# Fitting an antibody to a gastrotropin-like protein from Osmerus

The site on this gastrotropin-like protein from Osmerus asks one binder to handle two kinds of chemistry. Acidic side chains, which are costly to bury without a polar partner, lie beside aliphatic and aromatic ones, which gain from being shielded from water. The binder is an antibody Fv.

Target sequence: MSFTGKYQMVRKENFDEYMQLHGLNNDLVKKGIDDMWVTEINQNDDFTLTKQFKNRSWTNTFTVGEHCELTSVNGVKFMTTPTIEEGKLKIQYPLYLYTAEVNGDELIETNTIFTKKGSSICYYYSKRI

Starting design: VH: QVQLVQSGAEVKKPGASVKVSCKASGYTGRRRSPHWVRQAPGQGLEYMGWISRKKGKPNYAQKFQGRVTMTRDTSISTVYMEVRRLRSDDTAVYYCATSSVTDSVWGQGTLVTVSS VL: DIVMTQSPSSLSASVGDRVTITCRASQNIYGSKHWYQHEPGKAPKLLIYAMFFLAGGVTSRFSGSGSGTDFTLTISTLQPEDFATYYCLQDFSTPKTFGGGTKVDIK

Here is the predicted structure of the unmutated complex.
Amino acid sequence: MSFTGKYQMVRKENFDEYMQLHGLNNDLVKKGIDDMWVTEINQNDDFTLTKQFKNRSWTNTFTVGEHCELTSVNGVKFMTTPTIEEGKLKIQYPLYLYTAEVNGDELIETNTIFTKKGSSICYYYSKRI
Amino acid sequence: QVQLVQSGAEVKKPGASVKVSCKASGYTGRRRSPHWVRQAPGQGLEYMGWISRKKGKPNYAQKFQGRVTMTRDTSISTVYMEVRRLRSDDTAVYYCATSSVTDSVWGQGTLVTVSS
Amino acid sequence: DIVMTQSPSSLSASVGDRVTITCRASQNIYGSKHWYQHEPGKAPKLLIYAMFFLAGGVTSRFSGSGSGTDFTLTISTLQPEDFATYYCLQDFSTPKTFGGGTKVDIK
């Protein structure tokens, strides 16, 4: 059960609906949205999660099970407690719940938002490279 | 069921110290760093701080800096919270707790009574 | 520290009533806000995490809503086991802080 690897995104699901529910003022999510980014994960004593976009990267390092400071893709610093539950990494970000799991050579990530009209889940599928 | 077990109730005099233990069992309890919360009689919940199980580094709320010491013993999956120079207003139930994204686990609480 | 202002401080209600409890943070804390139930003699219990999500094993009578600073806990149909004190909590920044609590008493 190791997340360590480099993963090239190959597919997104439910992306347009997810963007509408996040609203028009989510510029940094939009900036990441247009890319089929690479995800780099180094899981050892700490967990380092990096997204490689066209012109920048976004990195957080944390200890699973500990209250850690992370930085959102748009630069907001916040506290959260990343966990691994049933093989899924779970991180509560300011505006969505993030999950990640590895199945063979595939990394499957979700962002879930919950509104009064219901929830929306955006799926990102990446292949190990 | 209960995966955090705390030490028993204590009665102390002002000026003394108290050290409360919190032992974790089960996968969840042993993998998450506990936070400490107290409730004085007639008062709300008050956050005190936390300690990393892995790194042993504590983080204290400002109010408790200098009087509270948190430590751990990884060999028995136990963390400790010590309050020094006790005052009567330190009388409270002290809880250790951990959280996941979807759930939280709390110890049963430890009543510390500070009386002259 | 982020101040959490909770209202009302207490309320009386009958079984079957709809109960709403509110909390206001002193700054935008996004979704980093949660609701706890605390019965005397028991440890606190997480009800709602991240503003909207039910904790494991929590009945759907409880729901959460809100925005960046304001958020609410709703009990749609109050039951006998719901008489307790309810606390909001923020964990957006250190230290974590609780609201002052709302005691729900049976009428």

All structures and binding effects described here are computed predictions, and none is an experimental measurement. Numbering runs sequentially along each chain. Binder residues are labelled heavy or light, and unlabelled residues belong to the target. Each mutant is compared with the parent sequence, the best design up to that point.

## Contact loops of the two chains

The first mutant is heavy S33D + light Y30L. Heavy Ser33 makes a main-chain hydrogen bond with Gly65, and light Tyr30 rests against Val76, Pro94 and Leu95. The predicted effect is strongly negative, and no reliable pose emerges. A new acid near Glu66 or the loss of a broad ring could be responsible.

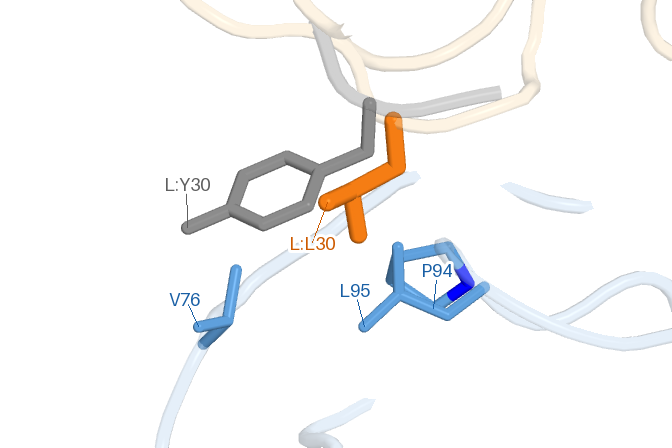
Light Y30L, overlaid on the parent pose by Val76, Pro94 and Leu95, with the old side chain gray, the new one orange and the target blue. Throughout, dashed lines are the polar contacts of just the one model drawn; the text follows the consensus of the predictions, so the two can differ.

Heavy S52R replaces a serine that hydrogen-bonds to Glu66. Here the predicted effect is negative and large, with the binding geometry left uncertain. Although arginine complements the acid's charge, it is probably too long for a place where a short hydroxyl already reaches.

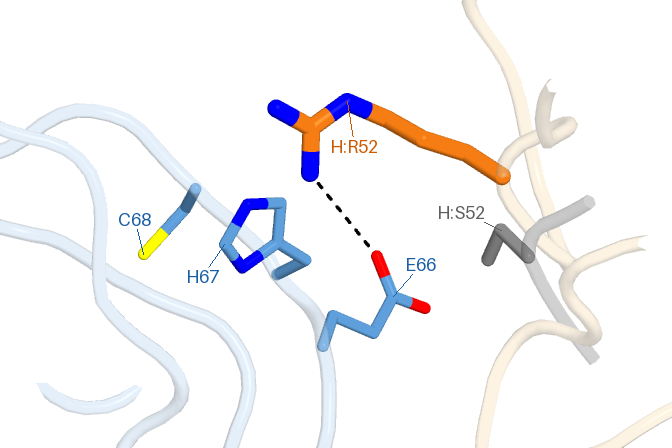
Heavy S52R with Glu66, His67 and Cys68.

In heavy S100D + light F92G, the serine gives up a hydrogen bond to Glu85, while the phenylalanine starts out against Val76 and Phe78, its main chain bonded to Met79. The pair has a strongly negative predicted effect and cannot be placed with confidence. Charge repulsion and lost aromatic packing are both plausible causes.

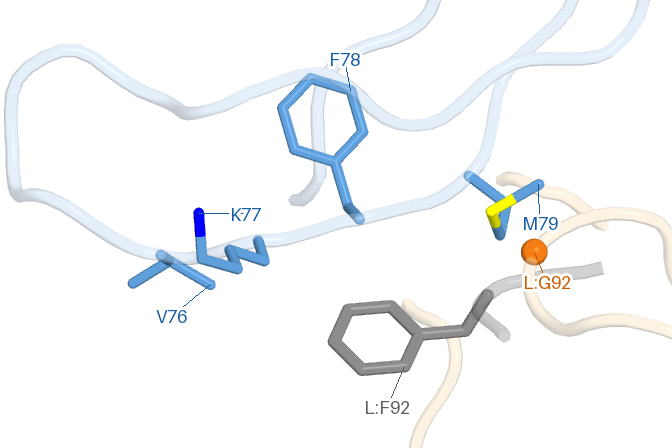
Light F92G with Val76, Lys77, Phe78 and Met79.

Light A50G removes only a methyl group, one that touches Gln92. The predicted effect is sharply negative, and the complex has no dependable pose. The methyl may fill a small gap, or glycine may loosen CDR-L2.

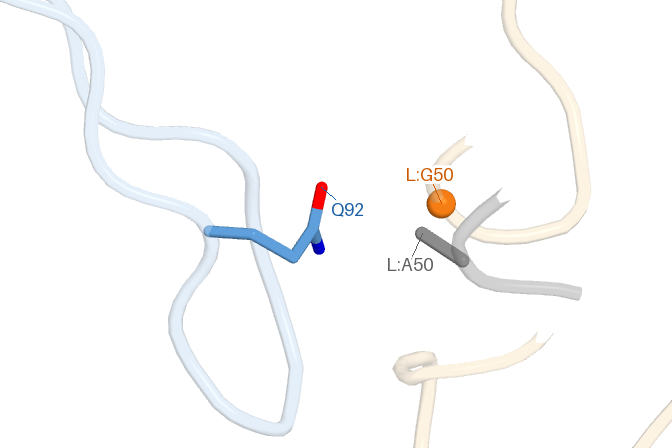
Light A50G beside Gln92.

Heavy W50T exchanges the indole lying across Glu66 and His67 for a small branched side chain. A large negative effect is predicted, with no trustworthy docking arrangement. Threonine presumably cannot cover this target loop as the flat ring does.

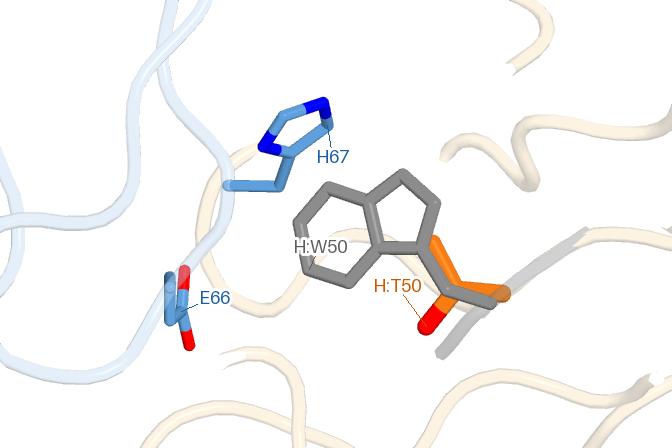
Heavy W50T, overlaid on the parent pose by Glu66 and His67.

## CDR-H3 and the flanking contacts

Heavy R30T + heavy S100V alters an arginine with no persistent target contact and the serine bonded to Glu85. The predicted effect is strongly negative, and the pose is unresolved. Valine cannot donate the serine's hydrogen bond, but losing a positive charge near an acidic surface may matter too.

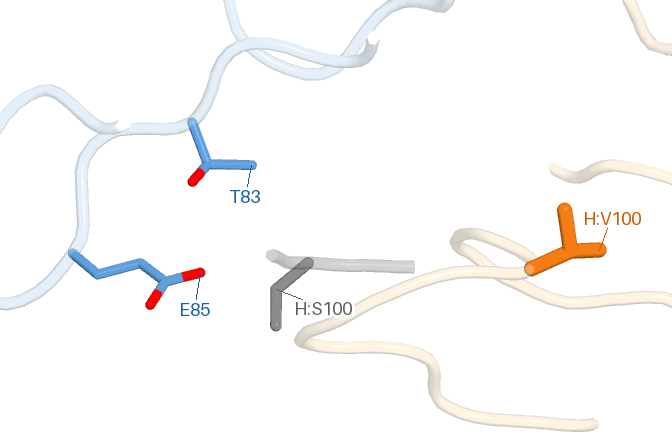
Heavy S100V, overlaid on the parent pose by Thr83 and Glu85.

Heavy S100D on its own replaces the same hydroxyl partner of Glu85. Its predicted effect is negative. The aspartate sits close to Glu85, so a hydrogen bond gives way to likely repulsion. Because this loss is milder than with heavy S100D + light F92G, removing the phenylalanine probably did additional harm there.

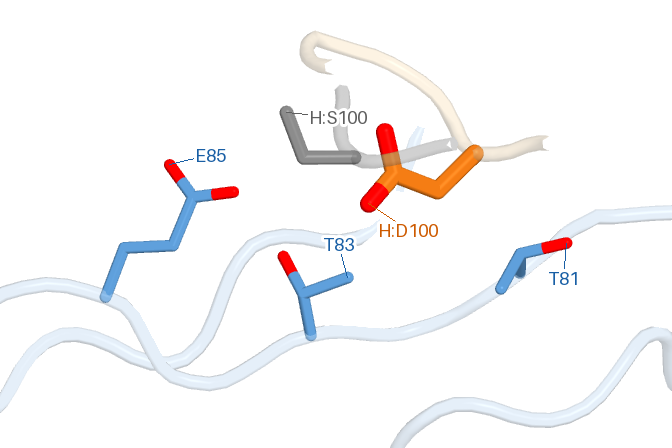
Heavy S100D with Thr81, Thr83 and Glu85.

Heavy S33K + light F92W enlarges both the serine bonded to Gly65 and the ring against Val76 and Phe78. For this pair the predicted effect is strongly negative, and no credible pose is found. The indole may be too large or the lysine poorly accommodated, and the two cannot be separated.

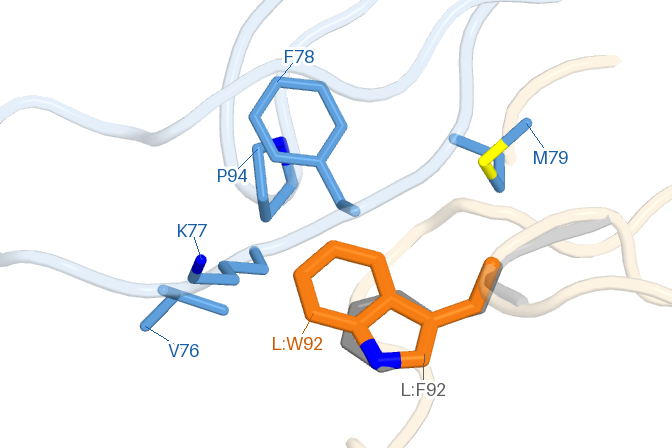
Light F92W, overlaid on the parent pose by Val76, Lys77, Phe78, Met79 and Pro94.

Heavy T102G trims a threonine that only grazes Glu85 and Lys90. The predicted effect is positive, and this mutant becomes the parent sequence. The glycine makes no lasting contact, but heavy Ser100 now packs against Thr83. Removing a branched side chain may let CDR-H3 settle more comfortably.

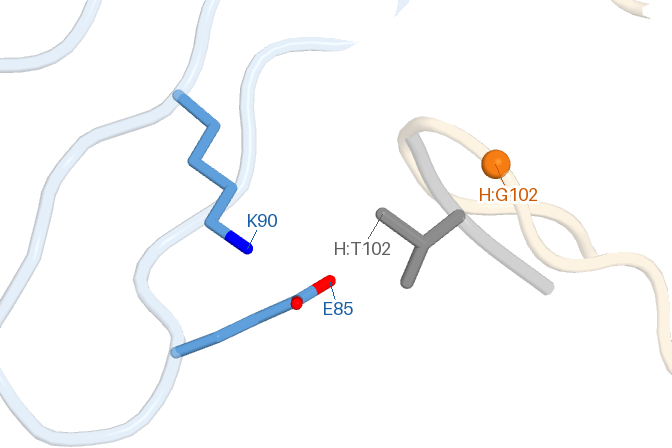
Heavy T102G with Glu85 and Lys90.

## The light-chain face and its heavy-chain neighbours

Light G31D adds an acid where the glycine's main chain hydrogen-bonds to Pro94. The predicted effect is heavily negative, leaving no well-defined pose. A carboxylate is probably ill suited to the largely nonpolar surroundings of Pro94 and Leu95.

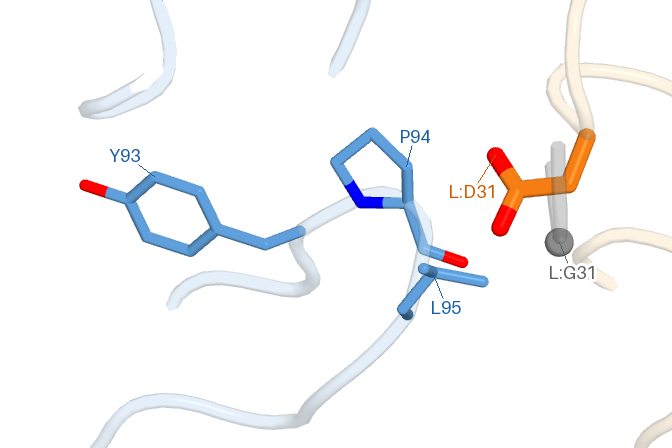
Light G31D with Tyr93, Pro94 and Leu95.

Heavy S99T + light F52I changes a serine that brushes Thr81 and a phenylalanine that lies against Phe114. A strongly negative effect is predicted. Both new residues keep the same partners, so the contacts do not explain it, although isoleucine may be a poor replacement in a ring-to-ring pairing.

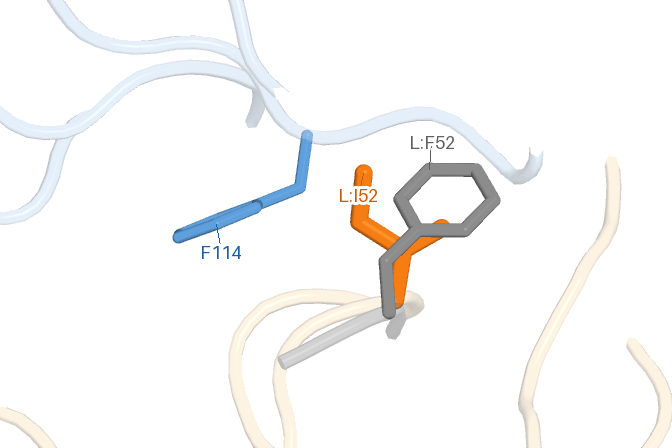
Light F52I beside Phe114.

Light D91N neutralizes an aspartate in faint contact with His67 and Met79. The predicted effect is negative. Asparagine hydrogen-bonds to His67 and a few contacts form elsewhere, but heavy Trp50 loses its packing on Glu66, as does light Lys96 on His67. The new bond seems to come at the expense of the surrounding fit.

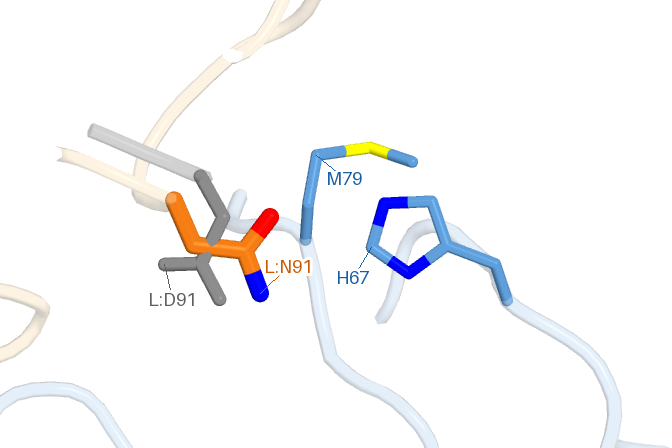
Light D91N with His67 and Met79.

Heavy R31S + light G31I replaces an arginine that skims Val64 and Gly65 and the glycine bonded to Pro94. The predicted effect is strongly positive, and both substitutions join heavy T102G in the parent sequence.

Light Ile31 keeps the Pro94 bond, gains a backbone hydrogen bond to Gln92, and packs against Gln92, Pro94, Leu95 and Tyr96. Light Ser32 also bonds to Gln92, and heavy Val101 reaches Ile91 and Gln92, while heavy Ser31 remains marginal. Filling a nonpolar space that disfavored aspartate is the likely explanation, though neither substitution is tested alone.

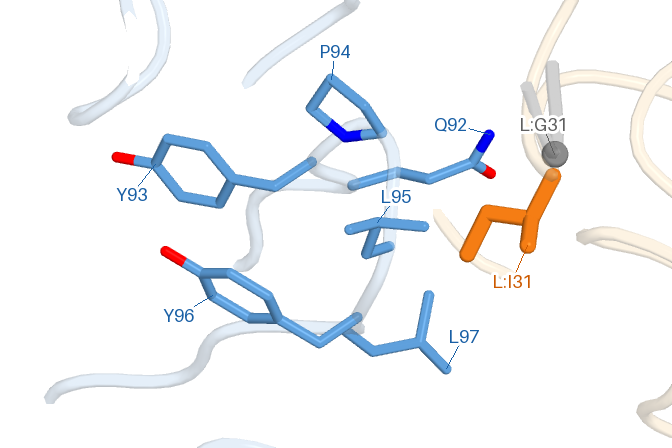
Light G31I with Gln92, Tyr93, Pro94, Leu95, Tyr96 and Leu97.

## The Gly65 loop and the Phe114 patch

Heavy S33I puts a branched hydrocarbon on the residue whose main chain bonds to Gly65. The predicted effect is essentially neutral, and the parent sequence is retained. The bond survives, and isoleucine packs on Glu66. New contacts, including a salt bridge from heavy Lys54 to Asp46, may be offset by heavy Lys55 losing its hydrogen bond to Thr63.

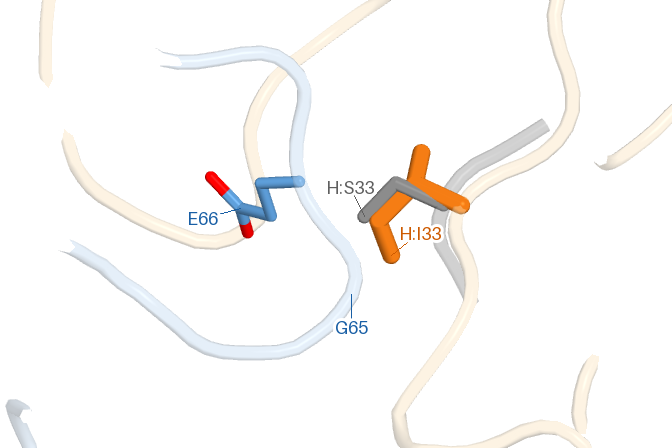
Heavy S33I with Gly65 and Glu66.

Light F52L + light F53I removes two rings that meet Phe114, the second also touching Leu97 and Thr112. Together they have a negative predicted effect. Leucine shifts to Thr115, and isoleucine keeps only Phe114. Heavy Val101 loses Lys90 and Ile91, and light Ile31 its bond to Gln92, suggesting that the rings help seat the neighbouring loops.

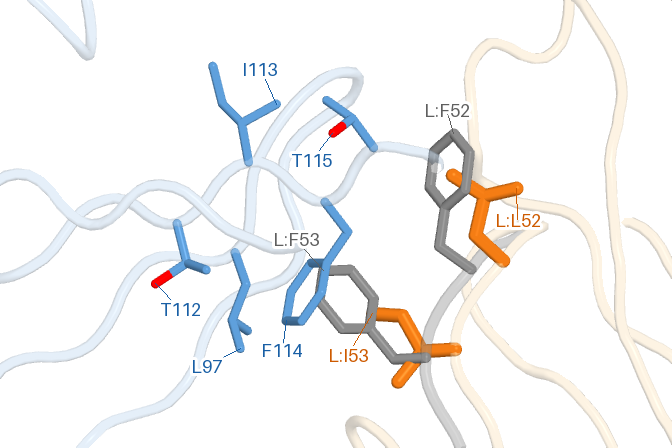
Light F52L and F53I with Leu97, Thr112, Ile113, Phe114 and Thr115.

Heavy S33A + light D91V changes the partner of Gly65 and an aspartate loosely touching His67, Met79 and Gln92. The effect is predicted to be negative. Alanine keeps the main-chain bond and meets Glu66, but heavy Lys55 releases Thr63, light Ile31 stops packing on Gln92, and light Ser32 loses its bond to it. Since heavy position 33 tolerates isoleucine, the valine is the likelier culprit, though this is unproven.

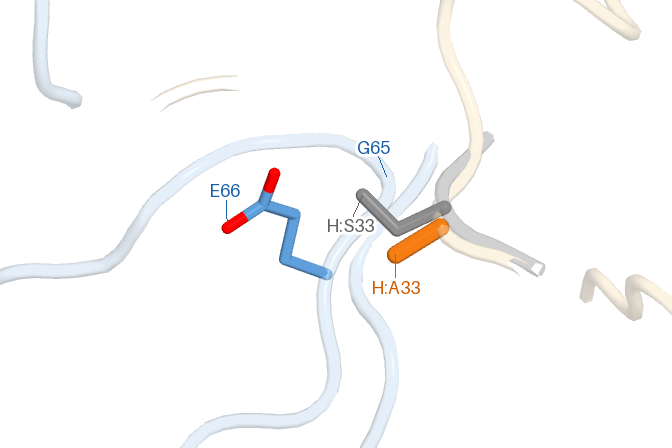
Heavy S33A with Gly65 and Glu66.

Heavy S33E + heavy S100P replaces the serines that bond to Gly65 and pack against Thr83. The predicted effect is negative by a wide margin. Glutamate preserves the main-chain bond but brings its charge close to Glu66. Proline makes no stable contact, and heavy Val101 loses Lys90 and Ile91. Repulsion and a distorted CDR-H3 may both contribute.

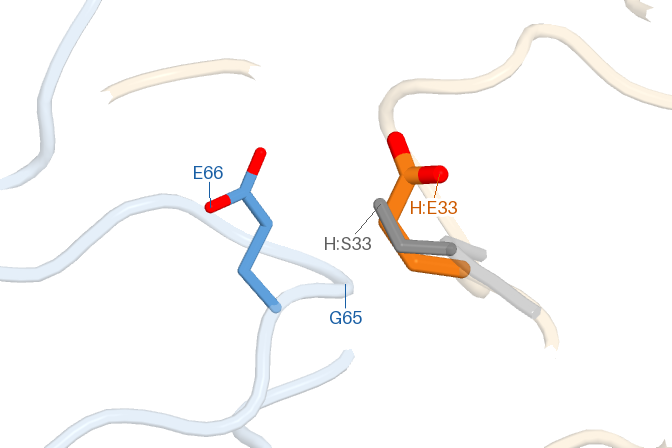
Heavy S33E with Gly65 and Glu66.

## What the target asks of a binder

The best design carries heavy R31S + heavy T102G + light G31I. It is predicted to be much better than the starting design, and its interface is modelled with confidence.

Final design: VH: QVQLVQSGAEVKKPGASVKVSCKASGYTGRSRSPHWVRQAPGQGLEYMGWISRKKGKPNYAQKFQGRVTMTRDTSISTVYMEVRRLRSDDTAVYYCATSSVGDSVWGQGTLVTVSS VL: DIVMTQSPSSLSASVGDRVTITCRASQNIYISKHWYQHEPGKAPKLLIYAMFFLAGGVTSRFSGSGSGTDFTLTISTLQPEDFATYYCLQDFSTPKTFGGGTKVDIK

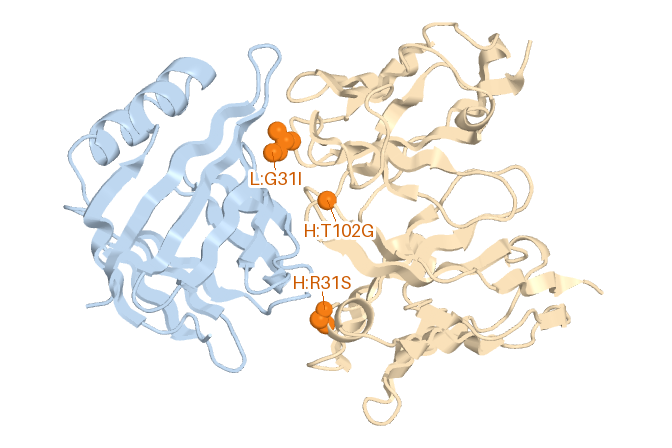
The final complex, with the target pale blue, the binder pale orange and side chains that differ from the start as orange spheres.

The predictions favor nonpolar cover from the light chain. A branched hydrophobic residue at light 31 fits between Gln92 and Tyr96, supported by light Ser32, light Ala50 and heavy Val101. The best design keeps aromatic rings at light 30 and 92 around Val76 and at light 52 and 53 against Phe114, although these are only varied in paired substitutions.

On the acidic side, the predictions favor tryptophan at heavy 50 over Glu66 and His67, small serines at heavy 52 and 100, and glycine at heavy 102. Heavy Arg32 and heavy Lys55, neither of them varied, provide salt bridges to Glu85 and Asp46. Heavy 33 binds through its main chain and accepts serine or isoleucine, while light 91 does best as aspartate.

The changes that the predictions disfavor are new acids facing Glu66, Glu85 or the Pro94 patch, a long side chain at heavy 52, loss of the light Ala50 methyl, and smaller residues in place of the contacting rings.